How does a nanobody grip a surface that mixes oily side chains, polar amides and the backbone of a β-strand? The first call for close nonpolar contact, while the others need hydrogen-bond partners at the right distance and angle. That is the problem posed by this site on a response regulator from Arcticibacter. Every effect on binding described here, like every structure, comes from a prediction model and not from a lab experiment.

The target sequence: MREIILVDDEPLINKIHSMLLKSANTALQLSIFNDPTLGLIYVKSAPENKLVLLDINMPVMNAWDFLDNLEESSISIDVVILSSSINPEDITRAGTYKNIKGFLNKPLNKANIMWLINESGLVTELPSLGA

The starting nanobody: QVKLQESGGGLVQPGGSLRLSCASSVPLYSLEAMGWYRQAPGKQRELVAGISKSGDTNYADSVKGRFTISRDDAKNTVFLQMNSLTTEDTAVYYCNAVLLFGSGILLYWGQGTQVTVSS

In silico complex, binder last:
Amino acid sequence: MREIILVDDEPLINKIHSMLLKSANTALQLSIFNDPTLGLIYVKSAPENKLVLLDINMPVMNAWDFLDNLEESSISIDVVILSSSINPEDITRAGTYKNIKGFLNKPLNKANIMWLINESGLVTELPSLGA
Amino acid sequence: QVKLQESGGGLVQPGGSLRLSCASSVPLYSLEAMGWYRQAPGKQRELVAGISKSGDTNYADSVKGRFTISRDDAKNTVFLQMNSLTTEDTAVYYCNAVLLFGSGILLYWGQGTQVTVSS
């Protein structure tokens, strides 16, 4: 089971997403970083078995800066980019990074949450949402 | 989940040709786009050629006129015809697929196939 790392400078967004993920799977391990520099330090110290949800636009360190650092450090970790809007230039740029698995709109919807849980390596039955 | 399997890489002399294939586990019409990226030693992965669901193609400037991307919907396969190869084309070539997923996209990659251009 992989830990999901939330990196977004907007605390409310992190709280909403953590609540949605936990309600879909109570066993899911989460770490939340409003400061991308602290998130980066955490990921580099223990990169194994993690999935990063990374906001694209953060004023101190944007997603591309974060990803460049991971590549410079030879860190292999799966990343999913979150954005309020997705444009073709960002999609093309995302393809130049080996770690990026997807590009999702925020706030995350039910289908996104279920996909993320599956990507965390949980192969057991998932709780029924909305039932 | 989309699975992609590349084939057709190998060793070729300058001026030679290769044809890369990428088989998809899903119908190509279900994918928003497919394409080829490459990564040379010590360089960042770069787009080589893409083909959209509607059949529109695009190419990196460095390969225009030499490379042709095409698709065969009946075989669920995308091809990259590479002509007039130079040593600068030596790289691992990765097949890529873009799937629409709700309001976002998912990116799928093959394992890569080595192309080596050497005399």
């Amino acid at each position: 089971m992989r830990e999901i790392i939330l990196v977004d400078d907007e605390p409310l967004i992190n709280k909403i997403h953590s609540m949605l993920l936990k309600s879909a799977n109570t066993a899911l391990q989460l770490s939340i970083f409003n400061d991308p520099t602290l998130g980066l330090i955490y990921v580099k110290s223990a990169p194994e078995n993690k999935l990063v949800l990374l906001d694209i636009n953060m004023p101190v360190m944007n997603a591309w800066d974060f990803l460049d650092n991971l590549e410079e450090s030879s860190i292999s970790i799966d990343v999913v980019i979150l954005s309020s809007s997705i444009n073709p230039e960002d999609i093309t740029r995302a393809g130049t990074y080996k770690n990026i698995k997807g590009f999702l709109n925020k706030p995350l919807n039910k289908a996104n949450i279920m996909w993320l849980i599956n990507e965390s390596g949980l192969v057991t039955e998932l709780p029924s949402l909305g039932a | 989940q989309v699975k992609l399997q590349e084939s057709g890489g190998g060793l070729v002399q300058p001026g030679g040709s290769l044809r890369l294939s990428c088989a998809s586990s899903v119908p190509l019409y279900s994918l928003e786009a497919m394409g080829w990226y490459r990564q040379a030693p010590g360089k960042q992965r770069e787009l080589v050629a893409g083909i959209s669901k509607s059949g529109d193609t695009n190419y990196a400037d460095s390969v225009k006129g030499r490379f042709t991307i095409s698709r065969d919907d009946a075989k669920n396969t995308v091809f990259l015809q590479m002509n007039s190869l130079t040593t600068e084309d030596t790289a691992v070539y990765y097949c890529n697929a873009v799937l629409l997923f709700g309001s976002g996209i998912l990116l799928y990659w093959g394992q890569g196939t080595q192309v080596t251009v050497s005399s």

Numbering runs sequentially along each chain, with no antibody scheme. At the start, the binder's CDR3 loop lies along a target strand, forming backbone hydrogen bonds with Lys101 and Phe103, and reaches the helix bearing Trp115. The binder's framework rests against target Gly95, Thr96 and Lys98. Each trial edits the running best and is compared with it.

Problem: What does F101W/G104Y do? Binder Phe101 lies against target Ala111, Asn112 and Trp115, while binder Gly104 only grazes target Ile86, Phe103, Leu104 and Asn105.

Solution: Predicted binding is sharply reduced, and the variant has no reliable modelled position on the target. Both edits add bulk, so crowding is plausible, though neither can be blamed alone.

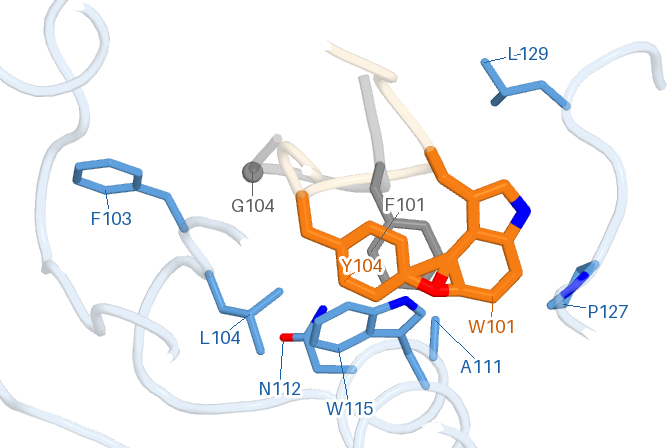
F101W/G104Y near target Phe103, Leu104 and Trp115, with old side chains gray, new ones orange and target residues blue. Each close-up shows one of several predicted models, with close polar atoms joined by dashes; the text follows the consensus of the predictions, so the two can differ.

Problem: How does F101L/S103K fare? Binder Phe101 has the same contacts as before, and binder Ser103 hydrogen-bonds to target Asn105.

Solution: It comes out behind in the prediction, again without a dependable pose. Leucine gives up the flat aromatic face, and lysine puts a long, charged chain where a short hydroxyl group sat. Either could be the cost.

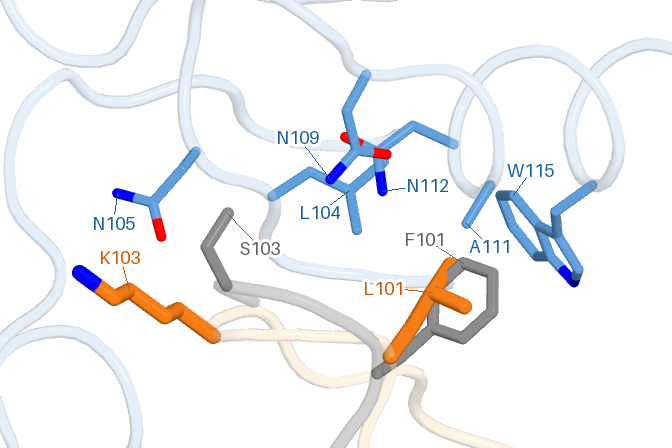
F101L/S103K beside target Asn105, Ala111, Asn112 and Trp115.

Problem: What happens with L107Q? Binder Leu107 forms a hydrogen bond with target Lys101, backbone to backbone.

Solution: Predicted affinity falls, and the model cannot place the binder with confidence. Glutamine can make the same backbone bond, so the side chain probably matters too. A polar amide may suit the neighborhood of target Ala94 and Ile100 less well than leucine does.

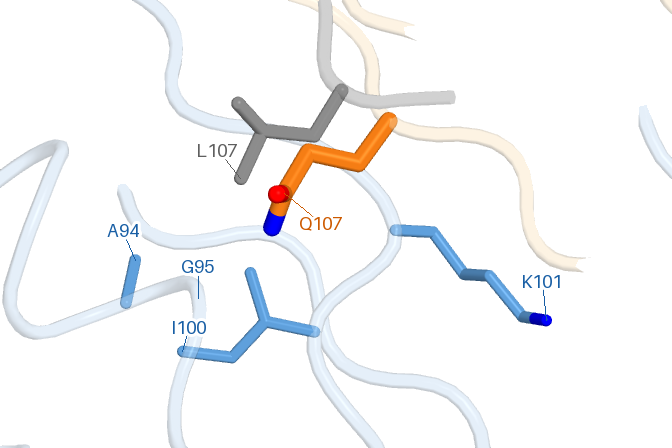
L107Q among target Ala94, Gly95, Ile100 and Lys101.

Problem: What about G102S/S103G, which moves a serine one step along the loop? Binder Gly102 has no lasting contact, and Ser103 bonds to target Asn105.

Solution: Predicted binding is improved, and this becomes the running best. The new Ser102 hydrogen-bonds to target Asn109, with a further backbone-mediated bond to Asn112. Gly103 holds target Asn105 through backbone bonds. Glycine allows turns that other residues resist, so the pair probably presents the loop better to these three asparagines.

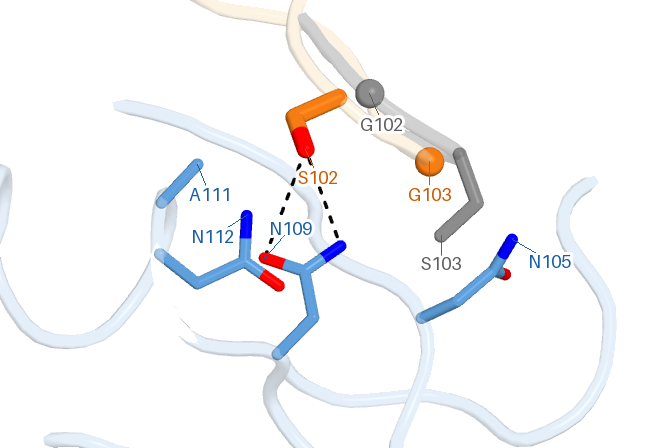
G102S/S103G with target Asn105, Asn109, Ala111 and Asn112.

Problem: What is the effect of G104P? Binder Gly104 only skims target Ile86 and the strand from Phe103 to Asn105.

Solution: The variant scores above the running best in the prediction and replaces it. Pro104 nestles against target Leu104 and Trp115. Binder Val98, Ile105 and Leu107 also gain contact with target Ile91, Ile86 and Ala94, respectively. In exchange, Ser102 loses both hydrogen bonds and Gly103 loses its backbone pairing with target Asn105. The added nonpolar contact, perhaps helped by a stiffer loop, seems to outweigh those losses.

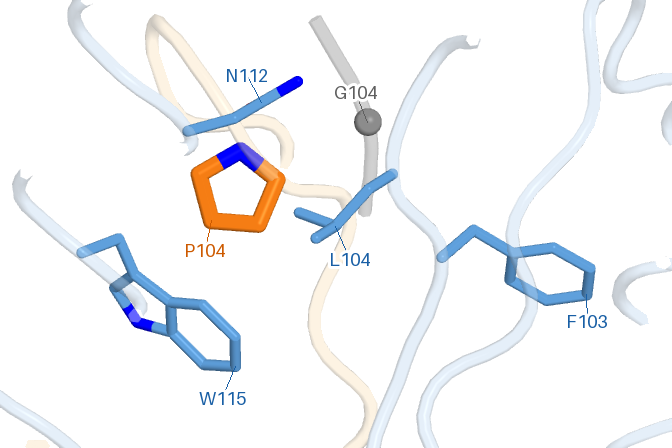
G104P near target Phe103, Leu104, Asn112 and Trp115, with the old binder laid onto the new pose.

Problem: What follows from G103R/I105R/L107G? Binder Gly103 now just brushes target Ala111 and Asn112. Binder Ile105 touches target Ile86 and Ile91, binder Leu107 touches target Ala94 and Phe103, and both pair with the strand's backbone.

Solution: Predicted affinity falls steeply, and no trustworthy pose emerges. The edits remove two hydrophobic side chains from a nonpolar patch and add two bulky positive charges. That is a likely explanation, but the share of each edit is unknown.

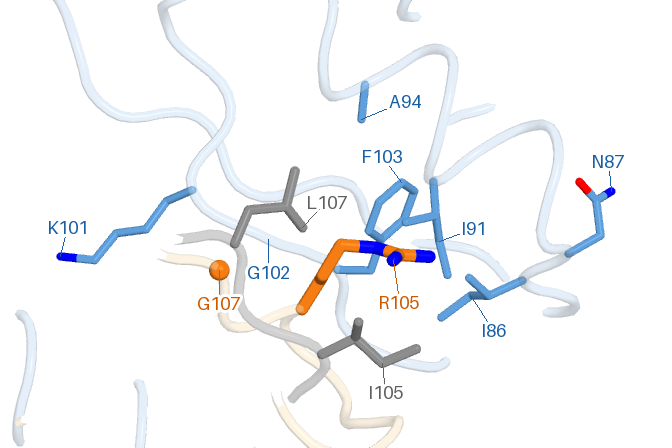
I105R/L107G near target Ile86, Ile91, Ala94 and Phe103, with the variant laid onto the earlier design's pose.

Problem: And G103T/L107V? Binder Gly103 sits lightly by target Ala111 and Asn112, while Leu107 meets target Ala94 and Phe103 and bonds to the backbone of Lys101.

Solution: This pair lands far behind in the prediction, with its placement uncertain. Both new residues branch right next to the backbone. Threonine may restrict the turn, and valine may be too short to reach what leucine does.

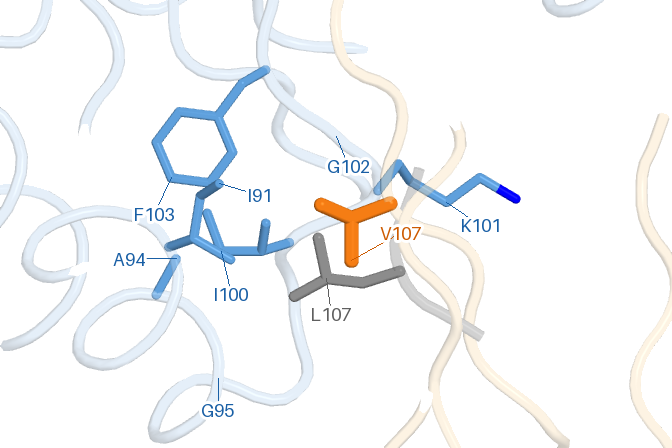
L107V among target Ile91, Ala94, Ile100, Lys101 and Phe103.

Problem: Where does P104G/I105V lead? Binder Pro104 rests on target Leu104 and Trp115. Binder Ile105 contacts target Ile86 and Ile91 and pairs with the backbone of Phe103.

Solution: Predicted affinity rises, giving a new running best. Val105 keeps the backbone bond and sits against target Ile91 and Phe103. Gly104 makes only faint contact, and binder Val98 and Leu107 let go of target Ile91 and Ala94. However, Ser102 recovers both hydrogen bonds, Gly103 again pairs with target Asn105, and binder Phe101 regains target Ala111.

This design differs only by I105V from the earlier G102S/S103G design, which it outranks by way of the proline variant. With glycine at 104, then, the prediction prefers valine to isoleucine, perhaps because it fits more easily beside the strand.

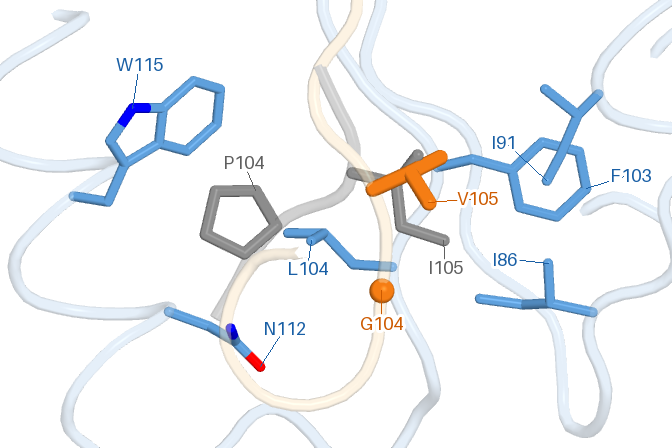
P104G/I105V with target Ile86, Ile91, Phe103, Leu104 and Trp115.

Problem: How does S102N/G103N compare? Binder Ser102 bonds to target Asn109 and Asn112, and Gly103 bonds through backbone to target Asn105.

Solution: Predicted binding is reduced. Binder Asn102 keeps the bond to target Asn109 but not the one to Asn112. Binder Asn103 still bonds to target Asn105 and also leans against it. That extra contact evidently does not compensate, possibly for the lost bond or for the loss of glycine's flexibility.

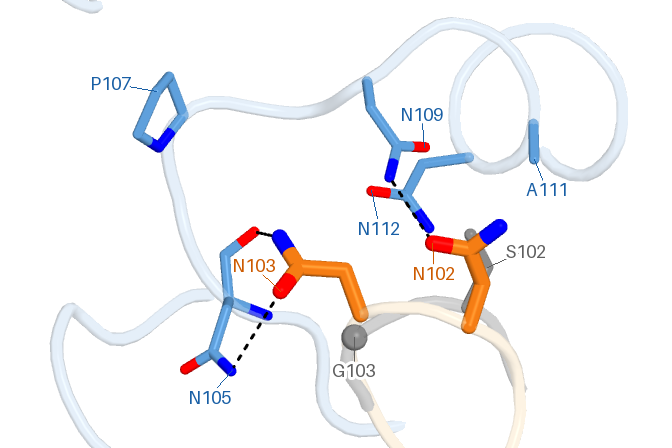
S102N/G103N beside target Asn105, Asn109 and Asn112.

Problem: What does A33S/S102G change? Binder Ala33, in CDR1, makes no regular contact with the target, while Ser102 bonds to target Asn109 and Asn112.

Solution: Predicted binding is essentially unchanged, and the running best stays. Ser33 also stays clear of the target. Binder Gly102 reaches both asparagines through backbone bonds, although Gly103 loses its backbone pairing with target Asn105. The serine hydroxyl therefore looks dispensable when the main chain can stand in.

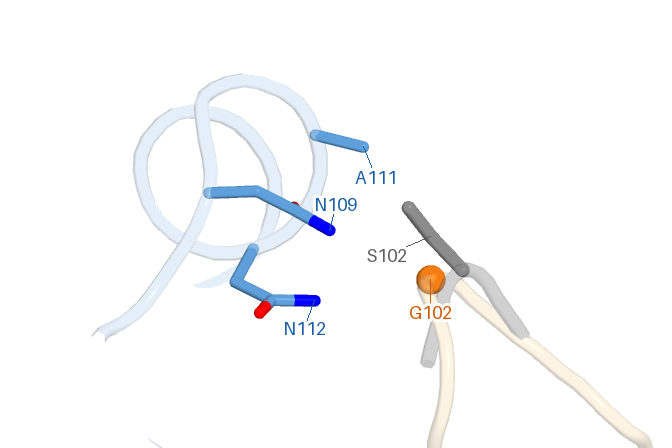
S102G next to target Asn109, Ala111 and Asn112.

Problem: What comes of G104W/V105Y? Binder Gly104 lightly touches target Ile86, Phe103 and Leu104. Binder Val105 sits against target Ile91 and Phe103, pairing with the latter's backbone.

Solution: The variant scores far below the running best in the prediction. Trp104 reaches target Val80, Leu104, Trp115 and Leu116, and Tyr105 adds Ile86 to valine's contacts. But the binder shifts. Its Phe101 leaves target Ala111 and Trp115, and its Gln44 no longer rests against target Thr96, although its Tyr37 and Val98 gain contacts. The large rings appear to make room for themselves at the expense of the existing fit.

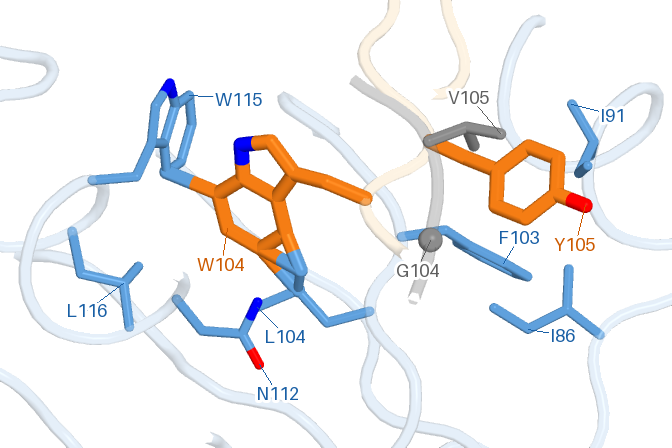
G104W/V105Y among target Ile86, Ile91, Phe103, Leu104, Trp115 and Leu116.

Problem: What results from F101W/G103K/G104P? Binder Phe101 contacts target Ala111 and Trp115, Gly103 bonds to target Asn105, and Gly104 skims the strand.

Solution: Predicted binding is greatly reduced, with no convincing pose. Proline at 104 helped earlier, so suspicion falls more on tryptophan and lysine, each already part of a losing pair. Proline could also behave differently among these neighbors.

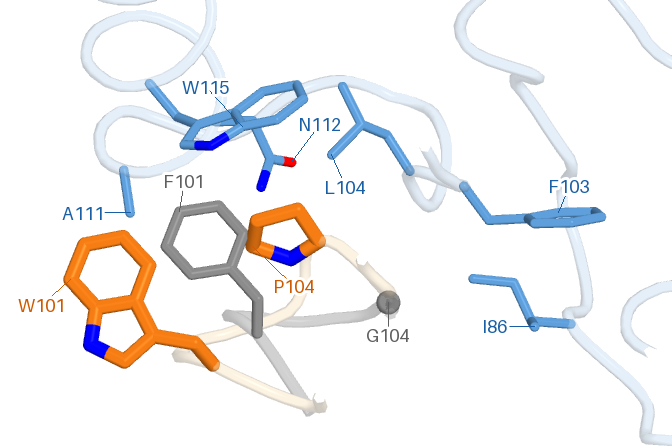
F101W/G104P near target Phe103, Leu104, Ala111 and Trp115.

Problem: How does L106M perform? Binder Leu106 lies against target Trp115.

Solution: Predicted affinity drops sharply. Met106 keeps Trp115 and adds target Leu104. Elsewhere, binder Arg45, Phe101 and Leu107 gain target Lys98, Leu104 and Ala94, respectively, while Leu107 loses target Ile100. These contacts do not explain so large a fall. Leucine's branched, less flexible shape may simply fit better.

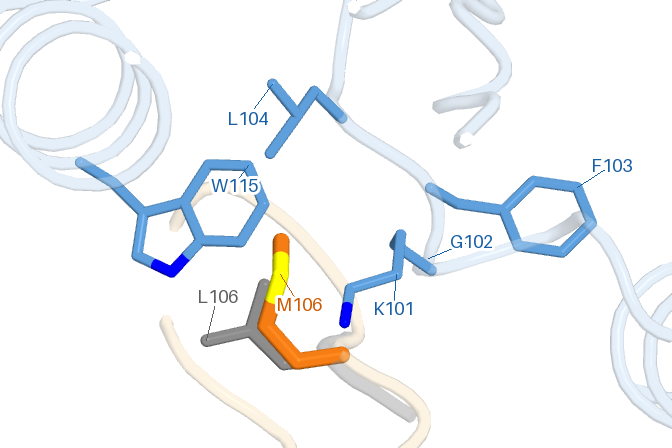
L106M beside target Phe103, Leu104 and Trp115.

Problem: What about F101Y/G103N/L107M? Binder Phe101 touches target Ala111 and Trp115, and Gly103 bonds to target Asn105. Leu107 touches target Ile100 and pairs with the backbone of Lys101.

Solution: It comes out behind in the prediction. Binder Tyr101 keeps Trp115 but loses Ala111, and Met107 reproduces leucine's contacts. Binder Asn103 holds target Asn105 and gains a hydrogen bond to Asn112, while Ser102 loses its own bond to that residue. The new bond may be only a trade, and no single edit can be held responsible.

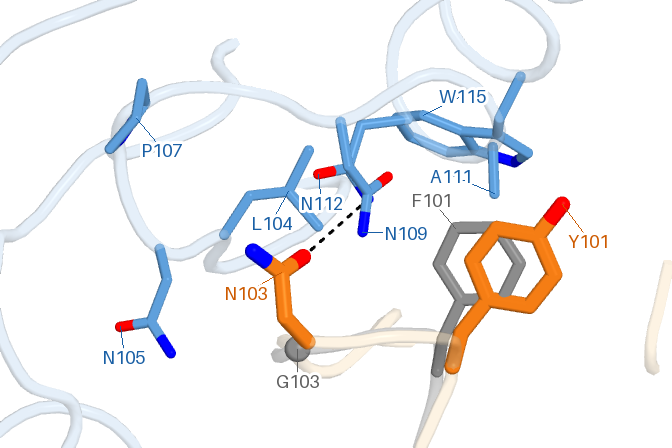
F101Y/G103N with target Asn105, Ala111, Asn112 and Trp115.

Problem: What does A33S/K53G/L100F do? Binder Ala33, Lys53 and Leu100, one in each CDR, all lack persistent contact with the target.

Solution: Predicted binding is improved, and the variant becomes the running best. None of the new residues holds a contact either. Binder Val98 gains target Ile91 and binder Phe101 gains target Leu104, while Leu107 loses target Ile100. The effect is presumably indirect, perhaps through the way CDR3 is supported, and it cannot be assigned to one edit.

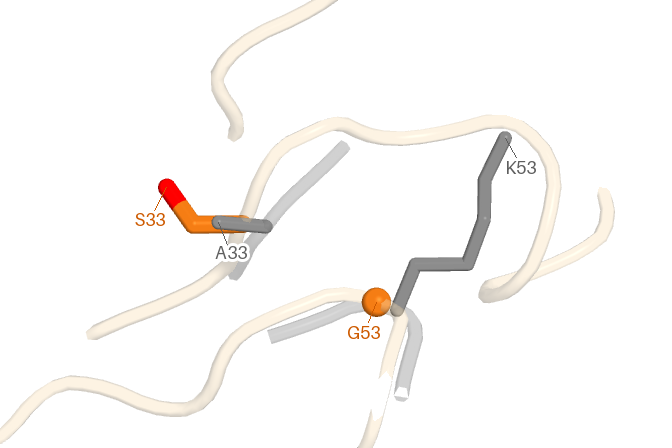
A33S/K53G in the binder, with no target residue close enough to be drawn.

That design is the best overall. It carries A33S/K53G/L100F/G102S/S103G/I105V, scores far above the start in the prediction, and has a confidently modelled interface.

The final nanobody: QVKLQESGGGLVQPGGSLRLSCASSVPLYSLESMGWYRQAPGKQRELVAGISGSGDTNYADSVKGRFTISRDDAKNTVFLQMNSLTTEDTAVYYCNAVLFFSGGVLLYWGQGTQVTVSS

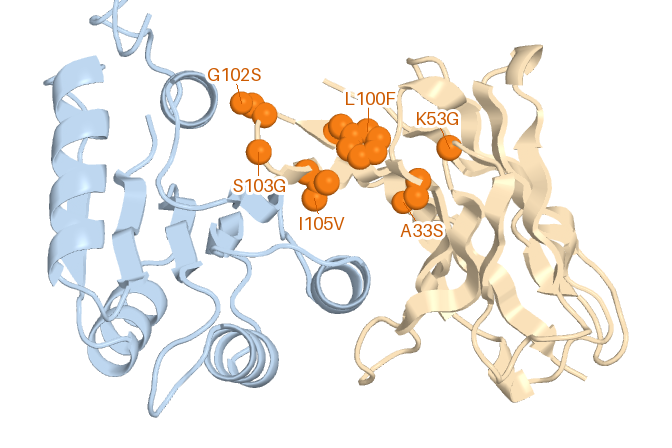
The whole final complex, with the target pale blue, the binder pale orange and side chains that differ from the start as orange spheres.

For this target, the predictions favor a CDR3 that pairs with the strand and supplies moderately sized hydrophobic side chains. Binder Val105 and Leu107 make the backbone bonds to target Phe103 and Lys101, and binder Val98 and Val105 cover target Ile91. Binder Phe101 and Leu106 meet target Trp115. The framework completes the interface, with binder Tyr37, Gln44, Arg45, Leu47 and Trp109 around target Thr92, Gly95 and Thr96.

Facing target Asn105, Asn109 and Asn112, the predictions favor small residues that leave the backbone free to bond: serine or glycine at binder position 102, and glycine at 103. Position 104 takes glycine or, in one setting, proline.

The clearest edits to avoid are methionine at 106 and glutamine at 107, each unfavorable on its own in the prediction. Aromatic rings at 104, larger residues at 103, arginine or tyrosine at 105 and replacements for Phe101 appear only in losing combinations, so the case against them is less direct. Throughout, the predictions favor preserving the loop's fit over simply adding contacts.